Designing a nanobody against Enterococcus Hfq

The target is Hfq, an RNA chaperone from Enterococcus. The sequence used here is: MENRTTERQKAFRPKRPVKRMPNQRELLERKKGQLVKVAFLDGKMVTGTLLEIGKYECLLAVKEKEQPVIVYKHAIKYLY

The site lies mostly on Hfq's strands and loops, where nonpolar side chains sit among charged ones. The binder is a 112-residue nanobody with the starting sequence: EVQLVESGGGLVQAGGSLRLSCVASGITISRRSMAWYRQPPGNERDWVATIAGNIAFYADSVKGRFTVSRDNAKNTLYLQMNSLEPEDTATYYCWDERSQIWGQGTLVTVSS

Backbone model:
């Protein structure tokens, strides 16, 4: 009984599921554990592994640093 | 030259536990950012856990079940894996952030 409405909606409206464009947070989450390059508004760049994503900041493991580096999102021009 | 050698993989039943080891040479691992990744059969390599300084970070899928740690006297990184699920089946790799070097991998197979 609980599946009939869902199945009828799929059957009577056979459309590709709407794939919403991911927002900035979703794109960042896909990069957790990956090596990223962060370009800052002042023109400097940092390369590191993305460890964690907070509301205002990201934490990176950076080659020459023993502790996680805090990167504030408002200072980022772009990331790849 | 930096070398990382993983061991401790094997066949284990779901719900079981396993501890992986990664013995390092050519570096001293204390306080370094080091990580575990895994590659399930036919899939891409996924991040599992990182220890940086004395702080550990985990992928959501393993949080609460896996623990990354190190023994500085043995120059060895560990991954304690508890409550193993068939989806944890993968080749597990050790990785050092500073040298950008991978180990050879150790296979973990979790059967139902």
């Amino acid at each position: 009984m609980e599946n009939r409405t869902t199945e009828r909606q799929k059957a009577f409206r056979p459309k590709r599921p709407v794939k919403r464009m991911p927002n900035q947070r979703e794109l960042l989450e896909r990069k957790k554990g990956q090596l990223v390059k962060v370009a800052f508004l002042d023109g400097k760049m940092v390369t590191g592994t993305l460890l964690e994503i907070g509301k205002y900041e990201c934490l990176l493991a950076v080659k020459e640093k023993e502790q996680p580096v805090i990167v504030y999102k408002h200072a980022i021009k772009y990331l790849y | 030259e930096v070398q990382l050698v993983e061991s401790g993989g094997g066949l284990v039943q779901a719900g079981g536990s396993l501890r992986l080891s990664c013995v390092a040479s050519g570096i001293t691992i204390s306080r370094r950012s080091m990580a575990w990744y895994r590659q399930p059969p036919g899939n891409e390599r996924d991040w599992v856990a990182t220890i940086a300084g004395n702080i550990a970070f985990y992928a959501d899928s393993v949080k609460g079940r896996f623990t990354v740690s190190r023994d500085n006297a043995k120059n060895t990184l560990y991954l304690q894996m508890n409550s193993l699920e068939p989806e944890d089946t993968a080749t597990y790799y050790c990785w050092d952030e500073r040298s950008q070097i991978w180990g050879q991998g150790t296979l973990v197979t979790v059967s139902s």

Residues are numbered sequentially along each chain, not by an antibody scheme, and CDR1 to CDR3 are the binder's variable loops. All structures and outcomes here are computed, and none is measured in an experiment. Each variant is built on and compared with the parent, the best design up to that point.

Is R98A, in the binder's CDR3, predicted to help or hurt?

Result: It hurts, and the starting design remains the parent. R98 forms a salt bridge with target E64, whereas alanine only grazes target K63. Losing that charge pair with nothing to replace it is the likely cost.

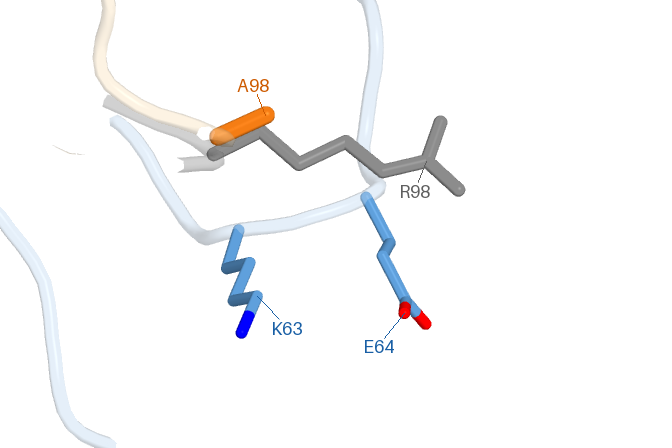
R98A beside target K63 and E64, with the old side chain in gray, the new one in orange and target residues in blue. Only one of the repeated predictions is pictured each time, with dashes for its possible hydrogen bonds; the text counts only contacts that most of the models share.

If we introduce F57Y in CDR2, should we expect the binder to improve?

Result: No, expect a decline, so F57 stays. The phenylalanine rests against target L51, E52, L59 and P68, a largely nonpolar patch. Tyrosine adds a hydroxyl and loses the P68 contact as the binder shifts. Binder R31 gains a backbone hydrogen bond with target Q67, and binder W47 reaches target L51. However, the backbone hydrogen bond from binder G53 to target E66 disappears, as does the R98 salt bridge.

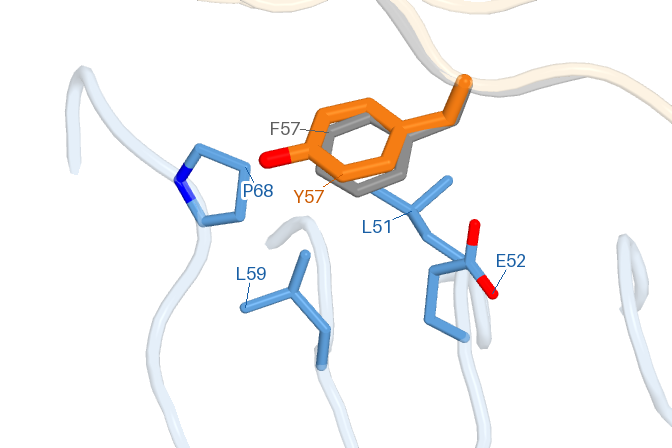
F57Y with target L51, E52, L59 and P68, the parent superimposed on the new pose.

Does G53Y, in CDR2, hurt the binder's predicted binding?

Result: Yes, severely, and the parent is kept. The backbone of G53 hydrogen-bonds to that of target E66. With tyrosine here, the binder cannot be placed reliably, so there are no new contacts to read. Such a close backbone approach may leave little room for a ring.

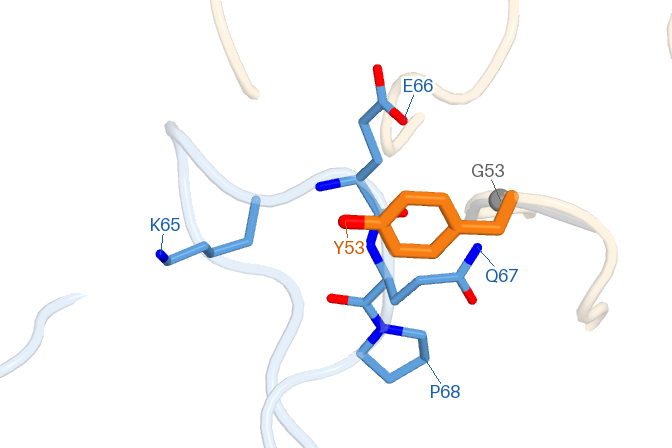
G53Y superimposed on the parent's pose, with target K65, E66, Q67 and P68.

Should A52V, in the binder's CDR2, help or hurt?

Result: It is predicted to help, and this variant becomes the parent. Alanine contacts only target P68, while valine extends along E66, Q67 and P68. Binder R98 also settles against target E64, although G53 loses its backbone bond to target E66. A modestly larger, branched side chain seems to fit this target loop better.

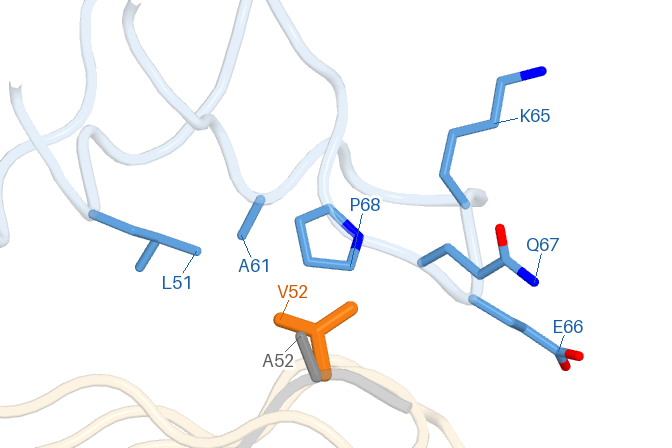
A52V among target L51, A61, K65, E66, Q67 and P68.

With V52 in place, should we expect F57Y to improve the binder?

Result: No, expect a decline again, and F57 is retained. This time tyrosine keeps the contacts with target L51, E52, L59 and P68, and the binder's own K63 gains a salt bridge with target E52. The contacts do not explain the decline, though a hydroxyl may be costly to bury in this patch.

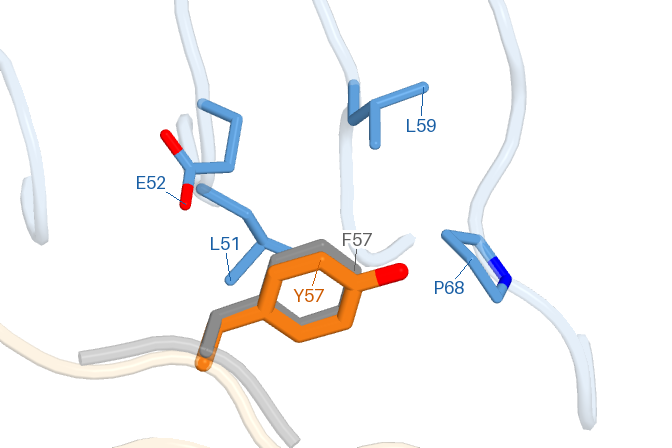
F57Y against target L51, E52, L59 and P68.

Does E97Q, in the binder's CDR3, hurt modelled binding?

Result: No, it helps, and Q97 is carried forward. Glutamate hydrogen-bonds to target T49 and lies against A61. Glutamine does the same, adding a hydrogen bond to the A61 backbone and contact with target K63. Its amide can donate a hydrogen bond, which a charged carboxylate cannot, and this plausibly explains the gain. Nearby, binder W95 meets target L35, while binder R98 loses contact with target K63.

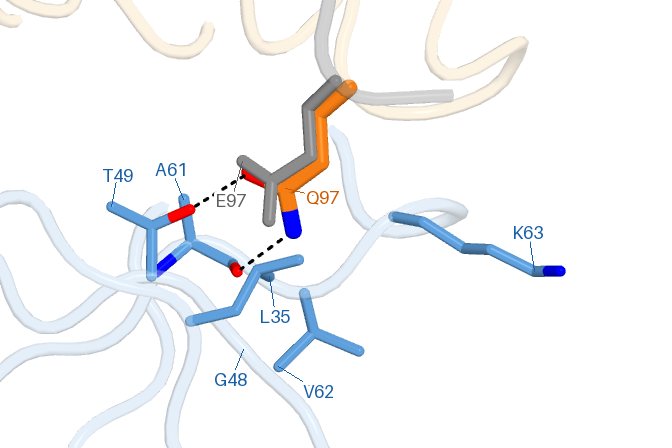
E97Q with target L35, G48, T49, A61, V62 and K63.

Is the binder substitution V52T expected to help or hurt?

Result: It hurts, so V52 stays. Threonine has nearly the shape of valine and likewise touches target E66, Q67 and P68, while contact with target K63 passes from binder Q97 to R98. With so little changed, the probable cause is chemical: a hydroxyl replaces a methyl group and gains no hydrogen bond to the target.

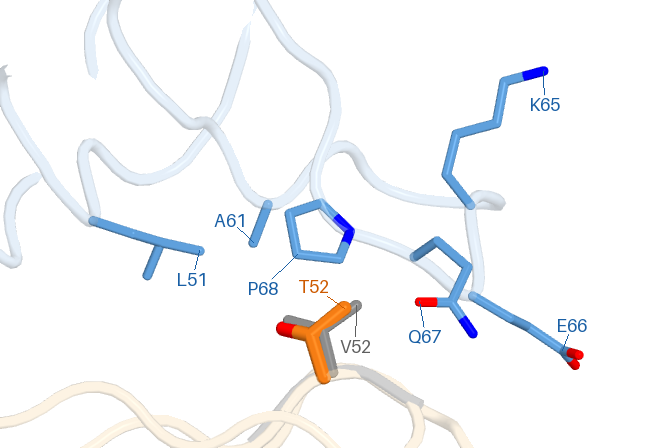
V52T among target L51, A61, K65, E66, Q67 and P68.

If we introduce R31S, G53Q, I55A and F57Y together, should the binder improve?

Result: No, expect a steep decline, and the parent stands. The binder adopts a different pose. R31 gives up its salt bridge with target E66 and I55 its contact with target P68, and neither smaller replacement finds a lasting partner. Q53 hydrogen-bonds to target K63, and Y57 now lies on target T49, L51 and A61. The loss cannot be assigned to any one substitution.

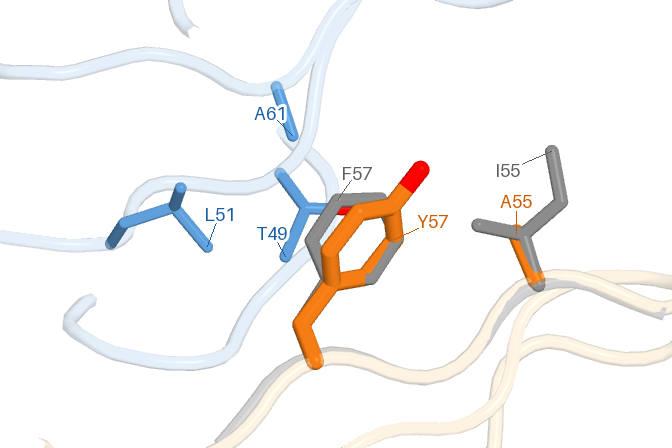
F57Y and I55A with target T49, L51 and A61, the parent superimposed on the new pose.

Does combining R31G, T50W, G53K and F57V hurt the binder's predicted binding?

Result: Yes, greatly, and none is kept. In the parent, R31 pairs with target E66, G53 lies near it, and T50 and F57 both touch target L51. The variant has no dependable pose. Trimming contacting side chains while enlarging small ones may spoil the fit, but the separate effects are unknown.

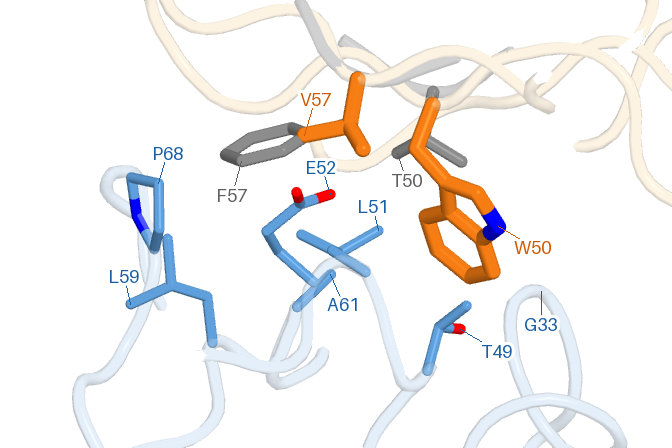
F57V and T50W superimposed on the parent's pose, with target G33, T49, L51, E52, L59, A61 and P68.

Does R31K alone, in the binder's CDR1, help or hurt?

Result: Neither, as predicted binding is about the same, and the parent keeps R31. Lysine still lies against target E66 but lacks arginine's salt bridge. Binder V52 gains contact with target A61, and binder R98 with target K63. Either the bridge contributes little or these additions offset its loss.

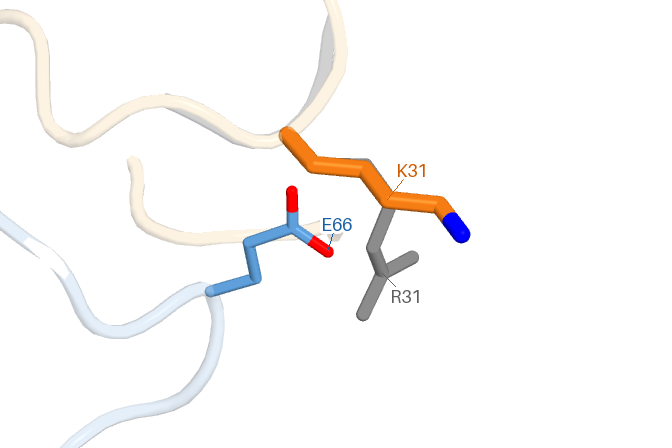
R31K beside target E66, the parent superimposed on the new pose.

If we make S33A in CDR1, should we expect a better binder?

Result: No, expect no meaningful change, and the parent stays. Serine and alanine both just brush target A61, and contact with target K63 moves from binder Q97 to R98. The serine hydroxyl appears to do little at this interface.

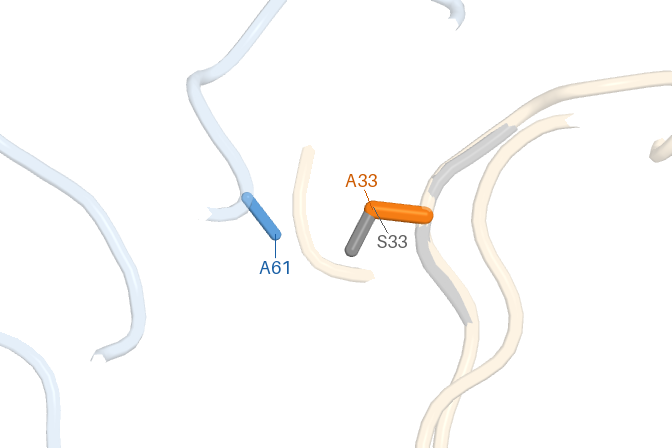
S33A beside target A61, the parent superimposed on the new pose.

Does T50V, in CDR2, weaken the binder's computed binding?

Result: Yes, by a wide margin, so T50 remains. Threonine sits against target L51, but with valine no trustworthy placement emerges. A nonpolar group of similar shape might seem well suited to a leucine, so that contact does not explain the result. The hydroxyl could matter to the binder's own structure.

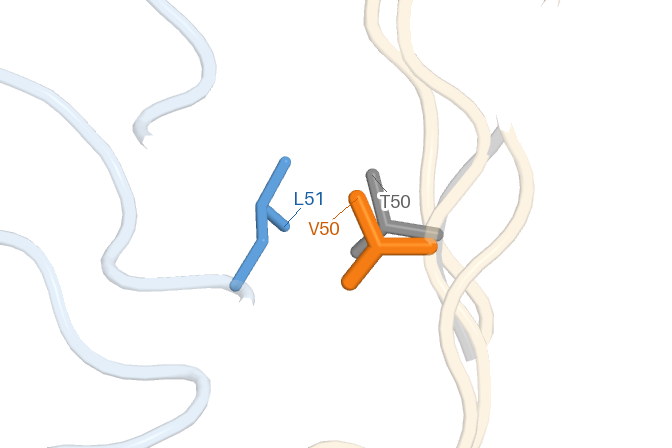
T50V superimposed on the parent's pose, beside target L51.

Taken together, do the binder substitutions R31K, R32E, S33A and S99T help or hurt?

Result: They are predicted to help, and all four enter the parent. Binder R32 has no stable partner, but E32 rests on target E64 and hydrogen-bonds to its backbone. K31 still touches target E66, A33 skims target A61, and position 99 makes no lasting contact before or after. The salt bridges from binder positions 31 and 98 are lost, along with Q97's contact with target K63. Since R31K and S33A are each neutral alone, R32E is a plausible contributor, but no variant isolates it.

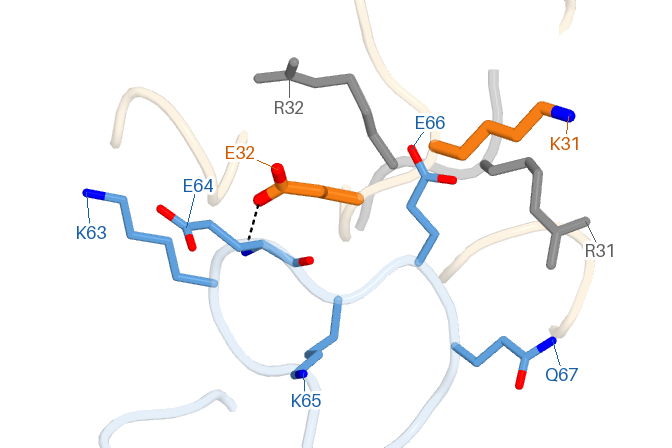
R31K and R32E with target K63, E64, K65, E66 and Q67.

Should we expect improvement if the binder receives K31R, E32S, V52E and F57M?

Result: No, expect a large decline, and the parent is unchanged. The replaced residues contact target E64, the stretch from E66 to P68, and the patch around L51. The variant cannot be positioned with confidence. Glutamate at 52 might be repelled by target E66, and methionine lacks the flat ring of F57, but neither is tested alone.

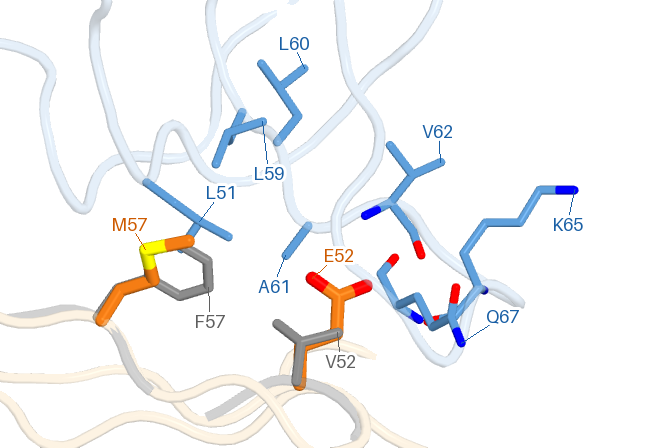
F57M and V52E superimposed on the parent's pose, with target L51, L59, L60, A61, V62, K65 and Q67.

Does G53K by itself hurt the binder's predicted binding?

Result: Yes, badly, and glycine stays. In this parent, G53 again has its backbone hydrogen bond to target E66. Lysine loses that bond and makes only glancing contact with target E66 and Q67, forming no salt bridge. Binder V52 also loses its packing against target E66, and binder Y37 against target G33. As with tyrosine, a large side chain here probably keeps the backbones apart.

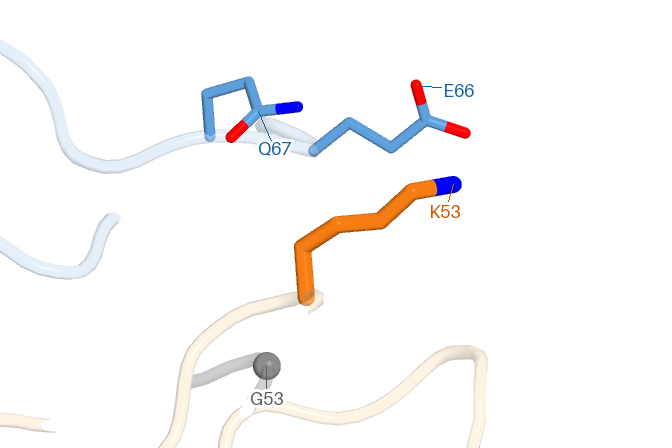
G53K beside target E66 and Q67.

Is the combination of A33F, V52L, F57R and W95F expected to help or hurt the binder?

Result: It hurts greatly and is set aside. In the parent, A33 is close to target A61, V52 and F57 meet the surface around target P68, and W95 touches target L35. No reliable complex emerges for the variant. Extra bulk at 33 and 52, or a charge on the nonpolar patch at 57, could be responsible.

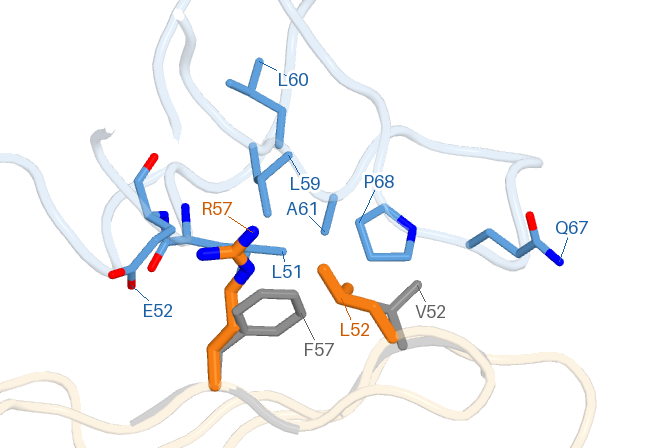
F57R and V52L superimposed on the parent's pose, with target L51, E52, L59, L60, A61, Q67 and P68.

If we introduce V52Y, G53I, I55F and F57W, should we expect the binder to improve?

Result: No, expect a sharp decline, and the parent is retained. Y52 contacts target L51, A61, Q67 and P68 and hydrogen-bonds to the backbone of target K65 and Q67. Yet I53 touches target E66 and Q67 without glycine's backbone bond, F55 loses target P68, and W57 loses target L59. Binder E32 and Y37 also lose packing, although binder D60 escapes the like charge of target E29. The enlarged CDR2 appears to win local contacts at the expense of the overall fit.

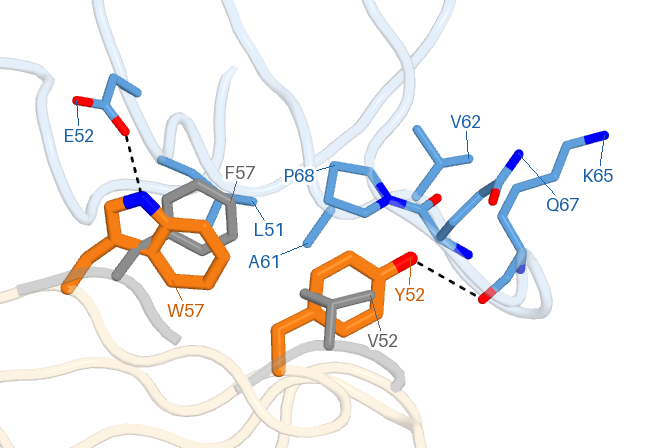
V52Y and F57W with target L51, E52, A61, V62, K65, Q67 and P68.

The best design overall carries R31K, R32E, S33A, A52V, E97Q and S99T. It is predicted to bind far better than the starting design, with a confidently modelled interface. Its sequence is: EVQLVESGGGLVQAGGSLRLSCVASGITISKEAMAWYRQPPGNERDWVATIVGNIAFYADSVKGRFTVSRDNAKNTLYLQMNSLEPEDTATYYCWDQRTQIWGQGTLVTVSS

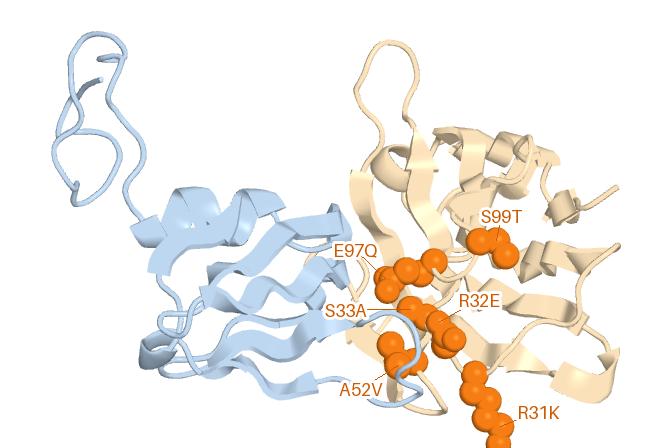
The final complex, with the target in pale blue, the binder in pale orange and side chains that differ from the start as orange spheres.

Against this site, the predictions favor a compact, closely fitting CDR2. That means threonine at binder position 50 beside target L51, valine at 52 along target E66 to P68, and glycine at 53 for a backbone approach to target E66. Binder I55 rests on target P68, and phenylalanine at 57 suits the patch around target L51 and L59.

Around that core, they favor a neutral amide at binder position 97 that bonds to target T49 and the A61 backbone. Binder E32 reaches the backbone of target E64, though its benefit is seen only in combination. Arginine is preferred to alanine at binder position 98 in the starting design, while 31 accepts arginine or lysine and 33 serine or alanine. Binder Y37, W47 and W95 together cover target K32, G33 and L35, but none is varied alone.

The predictions argue against large side chains at binder position 53, added hydroxyls at 52 or 57, valine at 50, and remodelling several CDR2 positions at once.